Self-test: which mutations help an antibody grip a strand-and-helix surface?

The surface in question is mostly greasy and ringed with charge: neighbouring β-strands offer aromatic and aliphatic side chains, a helix runs alongside, and a short loop borders the patch. It belongs to a DUF7718 domain-containing protein from an unclassified member of the Spirochaetota. The binder is an antibody Fv, with heavy chain (H:) and light chain (L:). Nothing here was tested at the bench; structures and binding outcomes alike are computed.

Target sequence: MSKRKGLIVPERDFIIFINEMTRLFVYFNYNKTELLNFVVKLEIYFMNKWTEIERYDCYHSVVHKDILNKKGEKIRTVSYPLVDQKSGVNFAINDFRENHEIYIWRFLNEKQ

Starting binder: VH: EVQLVQSGAEVKKPGASVKVSCKASGYNFNEYFIYWVRQAPGQGLEWIGEIFPLLNFTNFNEKFKSRATLTVDTSTSTAYLELSSLRSEDTAVYYCARENPESYWGQGTLVTVSS VL: DIQMTQSPSSLSASVGDRVTITCKASQNIKKKLAWFQQKPGKAPKGLIYSADKLQSGVPSRFSGSGSGTDFTLTISSLQPEDFATYYCQQSYSAPMTFGQGTKVEIK

A model of the two together, with the target as the first chain:
């Protein structure tokens, strides 16, 4: 839980394993009844470390997904302006649960 | 001041469903995860799953995912666990708890499954 | 699933003793570990969160330490009301598993 003098901003994170080599990192940052930000990362165990390949967040009040290359650089951003922010975490988790094999294949075949 | 008050004991037959309630007070219900844990007689603690009322987000132990449903009613600050297709091994005390970071627990609900 | 293994499974101690209980995780869980006390017929009670932070209202004789895979709960001077079963729980990864418990009994 993150805390600063005069401001308490609740947060929570945890891991959901899809399988031994594939997991989701889930993070919430919220204030009272308002979600401030969330992050959902798709990670794979690659070259002896957990490697982020795609991530959702709702920075600037729009749900979007960043797609990364093997260097950890953002190569593409997909915006989902019609996805409600409160629904965004469930949307992100469902996307990664259903489509992680496609995203892993894409990552492994990306040049650079 | 944080209180979680659970519904009363239940006796069920195999194949039935049970719905346990957990009424919260003394804090802002939407700001905290509610999780559910069970304890079979003489046994340890087993995590079932959790719900975040703000987002209606749920996260389950895969063992229970096909049979367990977690819901909330924010107007009454009440969380619910429904467990279907009950078996005798589901006999346990079921607890709700609020956490993050400090934990507060309900008094427990005994569910007995017998033919 | 992350396995949480407690040691010992049980111990006998006298009032005033220093008691140490350990909890080992099957993989690195950082500091995402909590300790609970449970007395017969009662709900668990939170003692320690985030490995080493004392929950409000818990006596200062309880302390926690550790990070990664190895964690310790210490009771510096055992009191009559401390005879109970103690559990650790990780919150790093679902399912948020508990240790098997450590029963602290009167000698």
């Amino acid at each position: 839980m993150s805390k600063r003098k005069g401001l308490i901003v609740p947060e929570r994170d945890f891991i959901i394993f899809i399988n031994e080599m594939t997991r989701l990192f889930v993070y919430f940052n919220y204030n009272k009844t308002e979600l401030l930000n969330f992050v959902v990362k798709l990670e794979i165990y690659f070259m002896n470390k957990w490697t982020e390949i795609e991530r959702y967040d709702c920075y600037h009040s729009v749900v979007h997904k960043d797609i990364l290359n093997k260097k950890g650089e953002k190569i593409r951003t997909v915006s989902y302006p019609l996805v409600d922010q409160k629904s965004g975490v469930n949307f992100a988790i469902n996307d990664f649960r259903e489509n992680h094999e496609i995203y892993i294949w894409r990552f492994l075949n990306e040049k650079q | 001041e944080v209180q979680l008050v659970q519904s009363g004991a239940e006796v069920k037959k195999p194949g039935a469903s049970v719905k346990v309630s957990c009424k919260a007070s003394g804090y802002n219900f939407n700001e905290y995860f509610i999780y559910w844990v069970r304890q079979a007689p003489g046994q340890g603690l087993e995590w079932i799953g959790e719900i975040f009322p703000l987002l209606n987000f749920t996260n389950f132990n895969e063992k229970f995912k096909s049979r367990a449903t977690l819901t909330v009613d924010t107007s009454t600050s009440t969380a619910y666990l429904e467990l279907s297709s009950l078996r005798s091994e589901d006999t346990a005390v079921y607890y709700c708890a609020r956490e993050n970071p400090e934990s507060y627990w309900g008094q427990g609900t005994l569910v007995t499954v017998s033919s | 699933d992350i396995q949480m293994t407690q040691s010992p499974s049980s111990l006998s101690a006298s009032v005033g003793d220093r008691v140490t209980i350990t909890c080992k995780a099957s993989q690195n869980i950082k500091k995402k570990l909590a300790w609970f006390q449970q007395k017969p017929g009662k709900a668990p009670k939170g003692l320690i969160y985030s490995a080493d932070k004392l929950q409000s209202g818990v006596p200062s004789r309880f302390s926690g330490s550790g990070s990664g895979t190895d964690f310790t709960l210490t009771i510096s001077s055992l009191q009559p009301e401390d005879f109970a079963t103690y559990y650790c729980q990780q919150s790093y990864s679902a399912p948020m598993t508990f240790g098997q418990g450590t029963k602290v009994e009167i000698k």

Binder residues carry H: or L: and are numbered sequentially along each chain; target residues are called "target". In the starting model, H:Phe33, H:Phe52, H:Leu55 and H:Phe57 cover a greasy area that includes target Phe14, Phe28, Leu35, Val89 and Ile93. H:Glu50 forms a salt bridge with target Arg12, and L:Lys32 forms one with target Asp13. L:Tyr92 and L:Ser93 lie against target Ile15. In each round, mutations are made to the incumbent, the best design so far. They are carried forward only if the variant is predicted to be better.

What's the verdict on H:F33Y/H:L55N, made in the starting design?
Prediction: Strongly unfavourable, with much weaker binding. H:Phe33, in CDR-H1, lies against target Arg12 and Phe28; H:Leu55, in CDR-H2, covers target Phe28, Leu35 and Lys86. The variant's model is too uncertain to show what replaces these contacts. A likely factor is polar asparagine facing greasy neighbours. The incumbent stays.

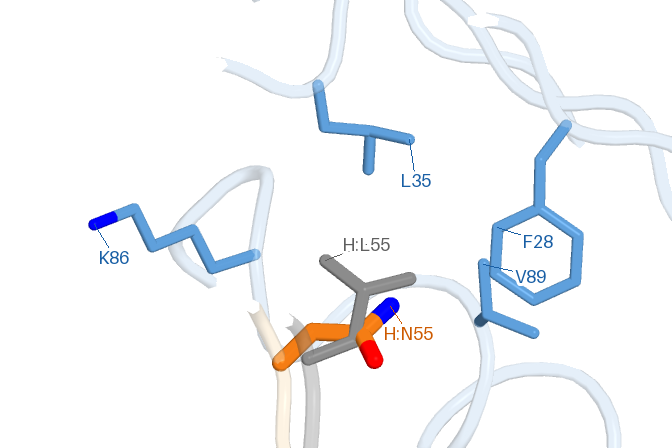
H:L55N with the old side chain in grey, the new one in orange, and target Phe28, Leu35, Lys86 and Val89 in blue. Each close-up shows one of several predicted models, with close polar atoms joined by dashes; the description keeps to bonds found in a majority of the models.

True or false: compared with the incumbent, H:F33V/H:F52L changes binding to the target very little.
Prediction: True. H:Val33 keeps only marginal contact with target Arg12 and loses Phe28. H:Leu52, in CDR-H2, still covers target Phe28 and Tyr30, as phenylalanine did, and L:Lys32 now also lies against target Asp13. Perhaps leucine's retained greasy contact helps offset the smaller valine. With no predicted gain, neither mutation is kept.

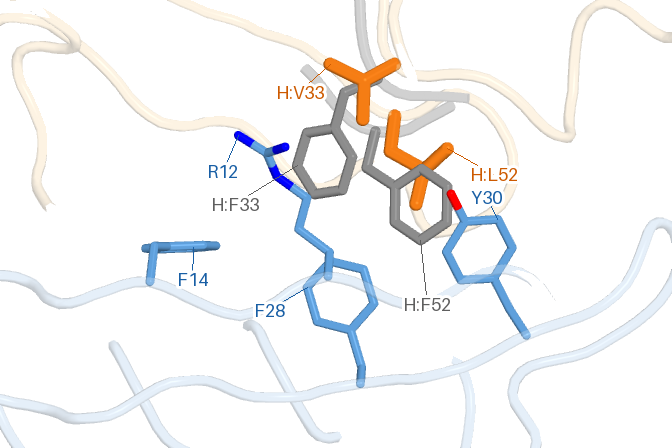
H:F52L and H:F33V, with target Arg12, Phe14, Phe28 and Tyr30.

Would the H:N30D/H:F33Y variant bind the target better or worse than the incumbent?
Prediction: Worse than the incumbent. H:Asn30, in CDR-H1, only grazes target Thr33, and aspartate does the same. H:Tyr33 still rests on target Arg12 but gives up Phe28. Tyrosine's added hydroxyl may suit that greasy neighbour less well, though the pair was tested together. The incumbent is unchanged.

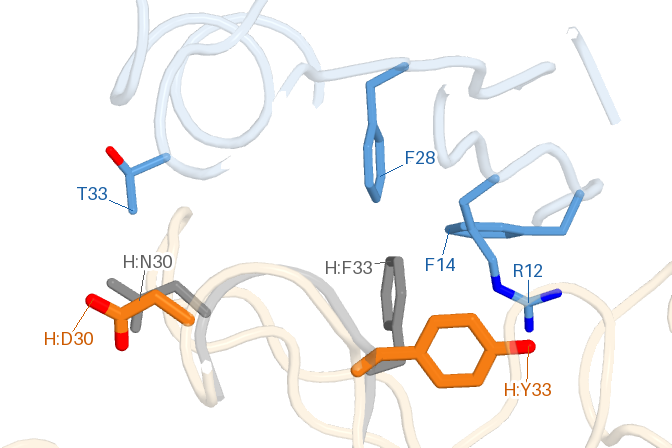
H:F33Y and H:N30D, with target Arg12, Phe14, Phe28 and Thr33.

What's the verdict on H:E50R/H:F57Y?
Prediction: Strongly unfavourable; binding is much weaker. Both positions are in CDR-H2. H:Glu50 holds target Arg12 in a salt bridge, while H:Phe57 fills a space among target Phe14, Phe28, Val89 and Ile93. No reliable arrangement emerges for the variant. Arginine at position 50 probably repels target Arg12, since both are positive. Neither mutation is kept.

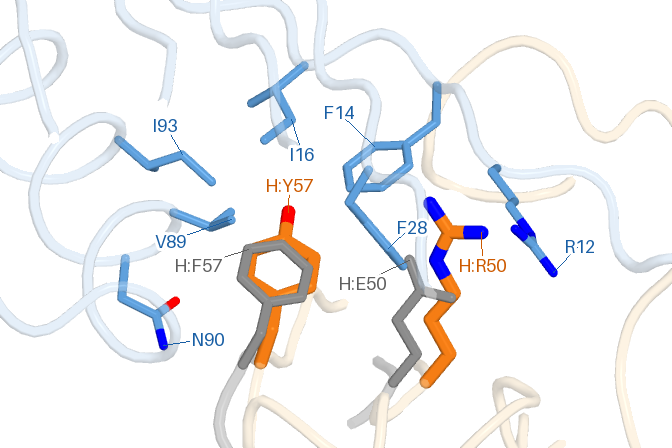
H:F57Y and H:E50R, with target Arg12, Phe14, Ile16, Phe28, Val89, Asn90 and Ile93.

True or false: compared with the incumbent, H:F57L/H:E99D changes binding very little.
Prediction: False; binding improves. H:Leu57 still covers target Phe14, Phe28 and Val89 but drops Ile93. In CDR-H3, H:Glu99 had no steady target contact; H:Asp99 forms a salt bridge with target Arg12 as H:Glu50 loses its own. Elsewhere, H:Leu54 reaches target Lys86, and the backbones of H:Glu31 and H:Leu55 hydrogen-bond to target Arg12 and Asn90. H:Pro101 loses target Met1. The new charge pair may contribute, but the two mutations can't be separated. Both carry forward in a new incumbent.

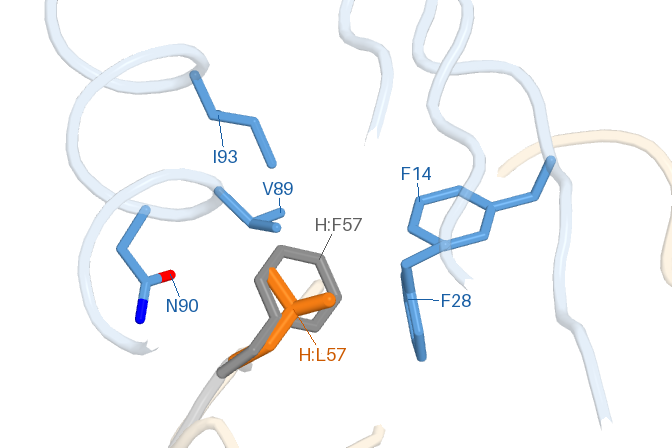
H:F57L, with target Phe14, Phe28, Val89, Asn90 and Ile93.

Would the L:Y92I/L:S93G variant bind better or worse than this new incumbent?
Prediction: Worse. In CDR-L3, L:Ile92 keeps the backbone pairing with target Ile15 but loses tyrosine's side-chain contact. L:Gly93 only skims target Ile15 and Phe17, where serine sat firmly. New contacts form elsewhere, including L:Ile2 against target Phe17, but H:Phe33 loses target Arg12 and Phe28. Glycine's lack of a side chain plausibly costs contact. The incumbent stays.

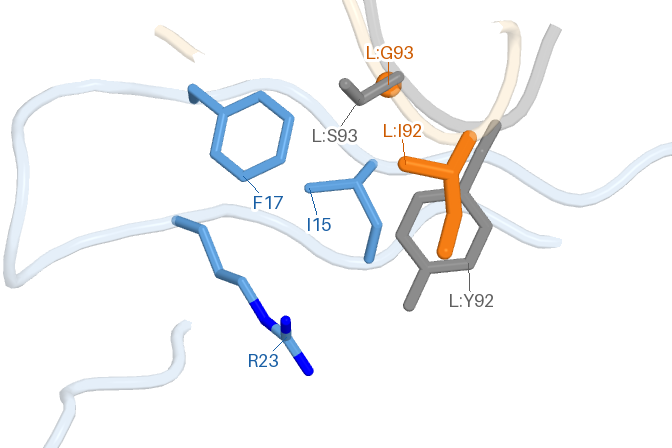
L:Y92I and L:S93G, with target Ile15, Phe17 and Arg23.

What's the verdict on H:Y32I/L:S91M?
Prediction: Unfavourable by a wide margin, with far weaker binding. H:Tyr32, in CDR-H1, makes marginal contact with target Arg12, and L:Ser91, in CDR-L3, does so with target Phe14. The variant has no dependable model, and such slight original contacts don't explain so large a loss. Neither mutation is adopted.

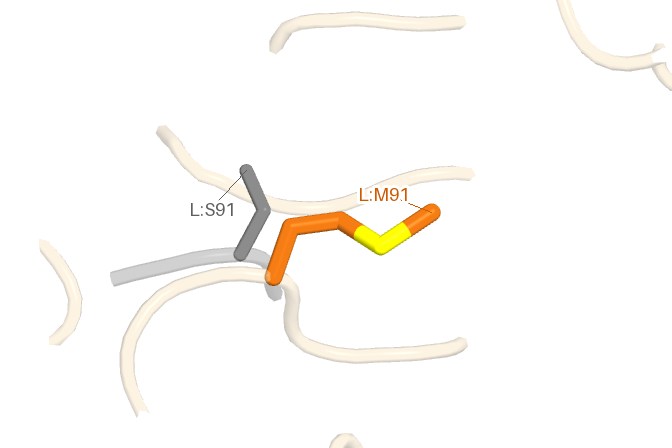
L:S91M; no target residue is close enough to be drawn.

True or false: compared with the incumbent, H:N30K/H:L54I makes very little difference to binding.
Prediction: False; binding deteriorates. H:Lys30 gains contact with target Thr33. H:Ile54, in CDR-H2, keeps Thr33 but loses target Tyr30 and Lys86. H:Glu50 regains its salt bridge with target Arg12, yet H:Glu31 loses its backbone bond there. Placing a positive lysine near target Lys32 may add repulsion. The incumbent stands.

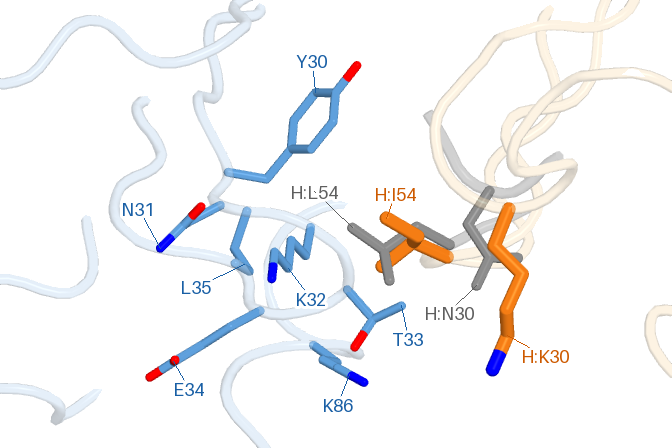
H:L54I and H:N30K, with target Tyr30, Asn31, Lys32, Thr33, Glu34, Leu35 and Lys86.

Would the H:N28D/L:S93N variant bind better or worse than the incumbent?
Prediction: Much worse than the incumbent. H:Asn28, in CDR-H1, has no steady target contact, whereas L:Ser93 lies against target Ile15 and Phe17. The new contacts can't be read with confidence. Asparagine is bulkier and may fit poorly beside those greasy residues, but H:N28D was present too. Nothing is carried forward.

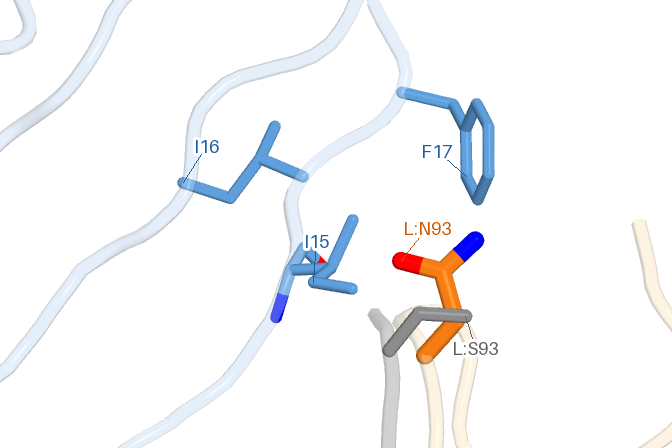
L:S93N, with target Ile15, Ile16 and Phe17.

What's the verdict on H:L54I/H:D99K?
Prediction: Very unfavourable, with much weaker binding. H:Ile54 retains target Tyr30 but loses Thr33 and Lys86. H:Lys99 has no steady contact, so the salt bridge from H:Asp99 to target Arg12 is gone. H:Leu55 also loses target Leu35, and H:Asn56 its backbone bond to target Asn90. Reversing the charge at 99 probably sets lysine against arginine. The incumbent remains.

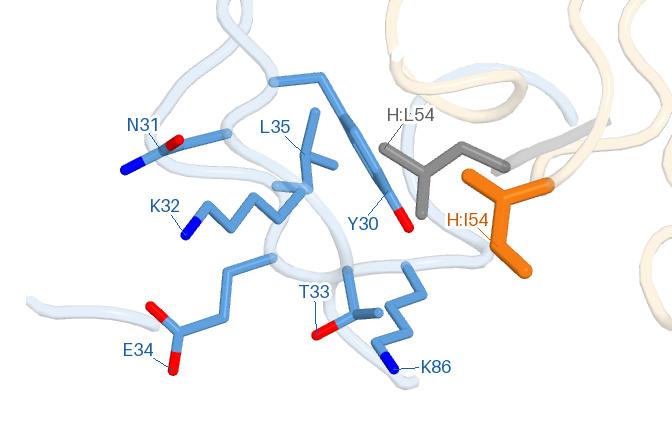
H:L54I, with target Tyr30, Asn31, Lys32, Thr33, Glu34, Leu35 and Lys86.

True or false: compared with the incumbent, H:F33L/H:L55A changes binding very little.
Prediction: False; binding deteriorates sharply. H:Leu33 keeps target Arg12 but not Phe14 or Phe28. H:Ala55 merely brushes target Lys86, losing Phe28, Leu35, Val89 and the backbone bond to Asn90. H:Glu50 regains its salt bridge with target Arg12, without rescuing the prediction. Alanine is probably too small to cover this greasy patch. Both mutations are dropped.

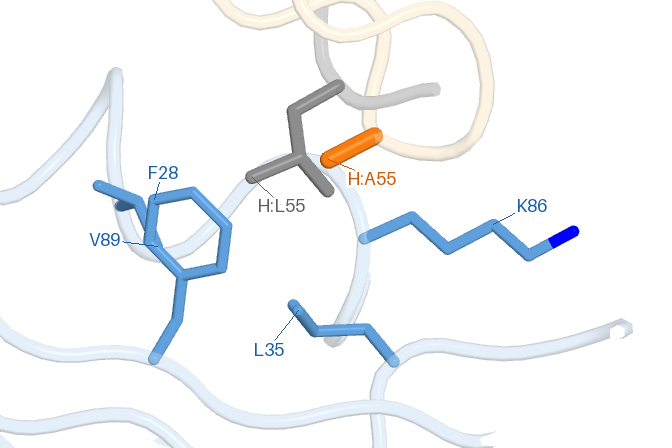
H:L55A, with target Phe28, Leu35, Lys86 and Val89.

Would the H:F33D/H:L57F variant bind better or worse than the incumbent?
Prediction: Far worse. H:Asp33 forms a salt bridge with target Arg12 but abandons Phe14 and Phe28. H:Phe57 stays on target Phe14 and gains Asn90 and Ile93, at the expense of Phe28 and Val89. H:Glu50 also pairs with target Arg12 again. A charged side chain likely suits the arginine but not the nearby phenylalanines. The incumbent is kept.

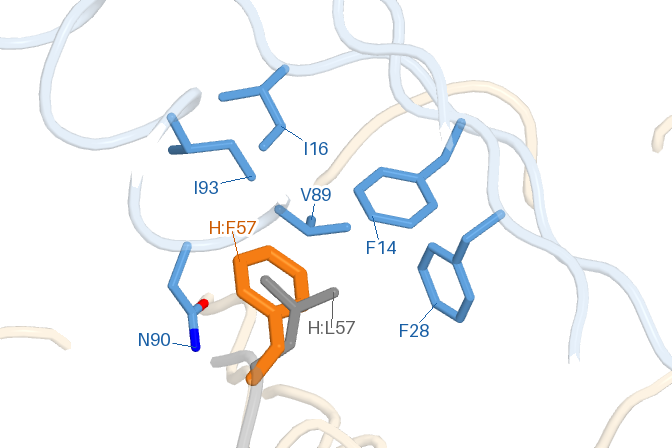
H:L57F, with target Phe14, Ile16, Phe28, Val89, Asn90 and Ile93.

What's the verdict on H:Y32L/H:F52L?
Prediction: Strongly unfavourable, with binding much weaker. H:Leu52 keeps target Phe28 and Tyr30. H:Leu32 trades a slight contact with target Arg12 for a slight one with Tyr30. Around them, H:Phe33 and H:Leu57 both lose target Phe14. As H:F52L was also present in the neutral second round, H:Y32L is the likelier culprit, though the incumbent has changed since then. Neither is kept.

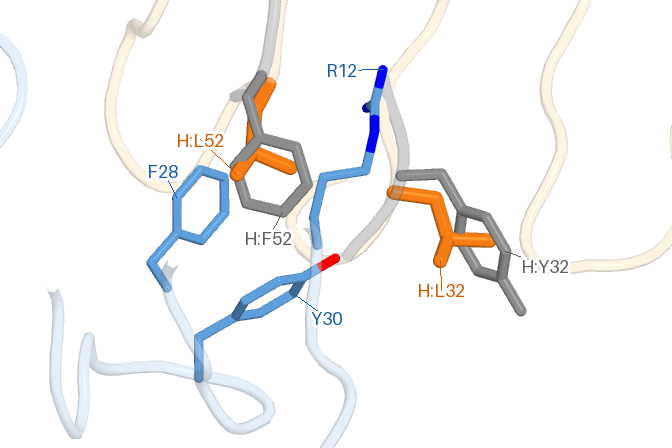
H:F52L and H:Y32L, with target Arg12, Phe28 and Tyr30.

True or false: compared with the incumbent, H:L55D/H:T58V leaves binding almost unchanged.
Prediction: False; binding deteriorates greatly. H:Leu55 covers target Phe28, Leu35 and Val89, and its backbone bonds to Asn90; H:Thr58, also in CDR-H2, has no steady contact. The variant's pose is unreliable. Aspartate probably puts a charge where the target offers mainly greasy side chains. The incumbent stays.

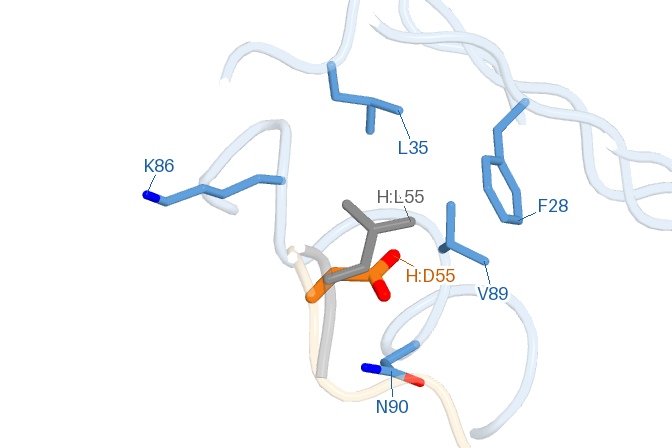
H:L55D, with target Phe28, Leu35, Lys86, Val89 and Asn90.

Would the H:Y32A/L:K32S variant bind better or worse than the incumbent?
Prediction: Much worse. L:Lys32, in CDR-L1, forms a salt bridge with target Asp13 and a side-chain hydrogen bond to its backbone. H:Tyr32 has only its slight contact with target Arg12. The model can't place the variant securely, but uncharged serine cannot supply that salt bridge, a plausible part of the loss. Both mutations are rejected.

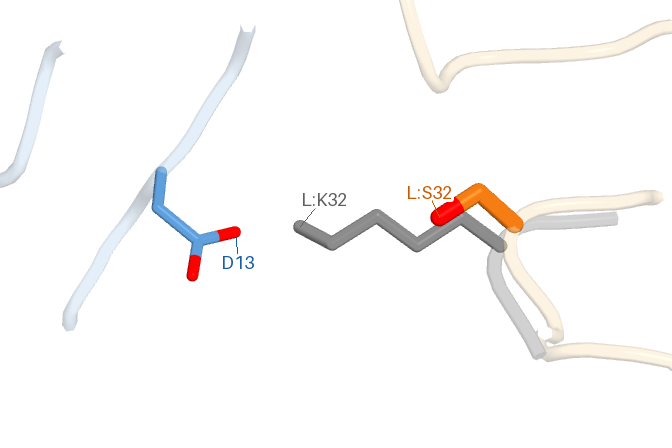
L:K32S, with target Asp13.

What's the verdict on H:L54Y/L:Y92N?
Prediction: Unfavourable, with much weaker binding. H:Tyr54 gains contacts: its side chain hydrogen-bonds to the backbone of target Thr33 and it touches Glu34 and Leu35, though it leaves Tyr30. L:Asn92 keeps its backbone pairing with target Ile15 but loses the side-chain contact, perhaps because it lacks tyrosine's ring. More contacts at one position needn't mean a better prediction. The incumbent holds.

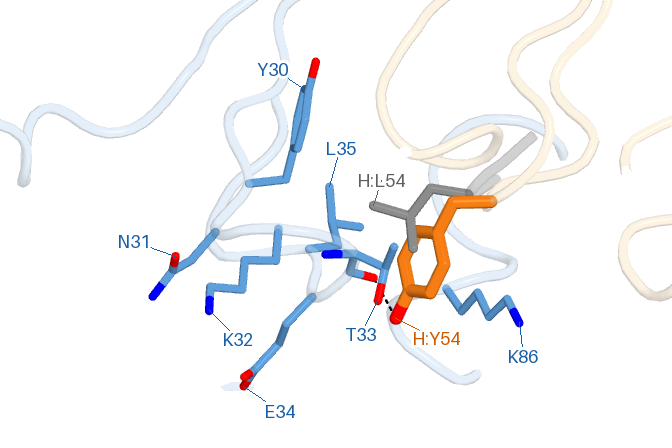
H:L54Y, with target Tyr30, Asn31, Lys32, Thr33, Glu34, Leu35 and Lys86.

True or false: compared with the incumbent, H:T58K/L:K30G changes binding very little.
Prediction: False; binding improves. Neither H:58 in CDR-H2 nor L:30 in CDR-L1 has a steady target contact before or after. The one recorded change is a loss, the backbone pairing between L:Ala94 and target Ile15. The contacts therefore don't explain the gain, and the two mutations can't be separated. Both carry forward.

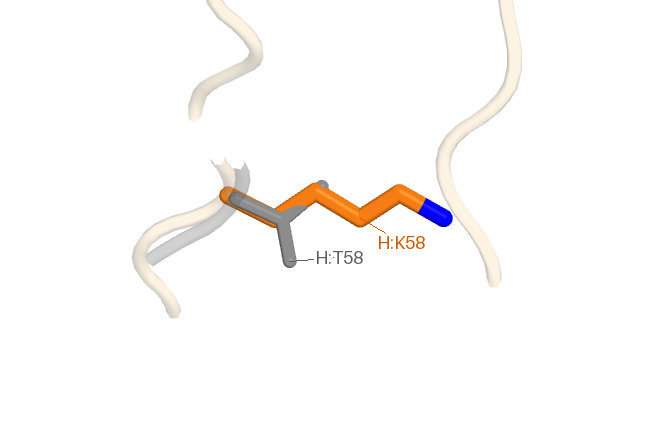
H:T58K; no target residue is close enough to be drawn.

The overall best design therefore carries H:F57L, H:E99D, H:T58K and L:K30G, and is predicted to bind much better than the starting binder.

Final binder: VH: EVQLVQSGAEVKKPGASVKVSCKASGYNFNEYFIYWVRQAPGQGLEWIGEIFPLLNLKNFNEKFKSRATLTVDTSTSTAYLELSSLRSEDTAVYYCARDNPESYWGQGTLVTVSS VL: DIQMTQSPSSLSASVGDRVTITCKASQNIGKKLAWFQQKPGKAPKGLIYSADKLQSGVPSRFSGSGSGTDFTLTISSLQPEDFATYYCQQSYSAPMTFGQGTKVEIK

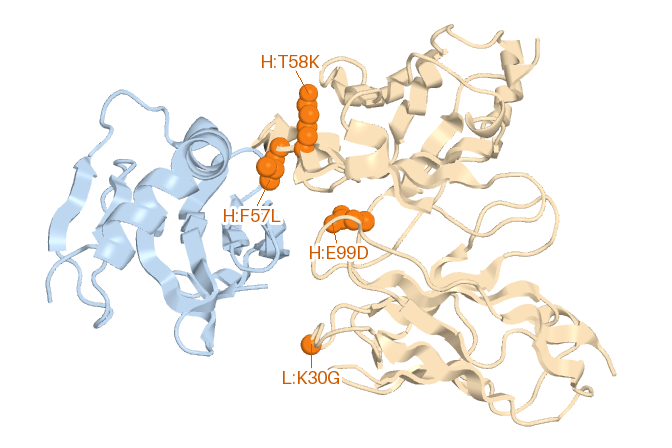
The whole final complex, with the target in pale blue, the binder in pale orange, and the side chains that differ from the start as orange spheres.

What does this target want? At its greasy centre, the predictions favour leucine at H:55: asparagine, alanine and aspartate all appear in much weaker variants. They also favour leucine at H:57, though it arrived with H:E99D. Phenylalanine remains the choice at H:33; tyrosine, leucine and aspartate all came with losses, while valine was neutral alongside H:F52L. At H:54, leucine outlasts isoleucine and tyrosine.

Around target Arg12, the predictions favour a negative side chain, with aspartate at H:99, and advise against positive replacements at H:50 or H:99. On the light chain, they favour positive L:Lys32 opposite target Asp13, and L:Tyr92 and L:Ser93 beside target Ile15. H:Tyr32 is worth keeping too: isoleucine, leucine and alanine all sit in much weaker variants, though its own contact is slight. H:Lys65, near target Arg97 and of like charge, is an untested liability.

Because every round paired two mutations, these are leads, not isolated effects. The gain with H:T58K/L:K30G is also a reminder that visible contacts don't account for every prediction.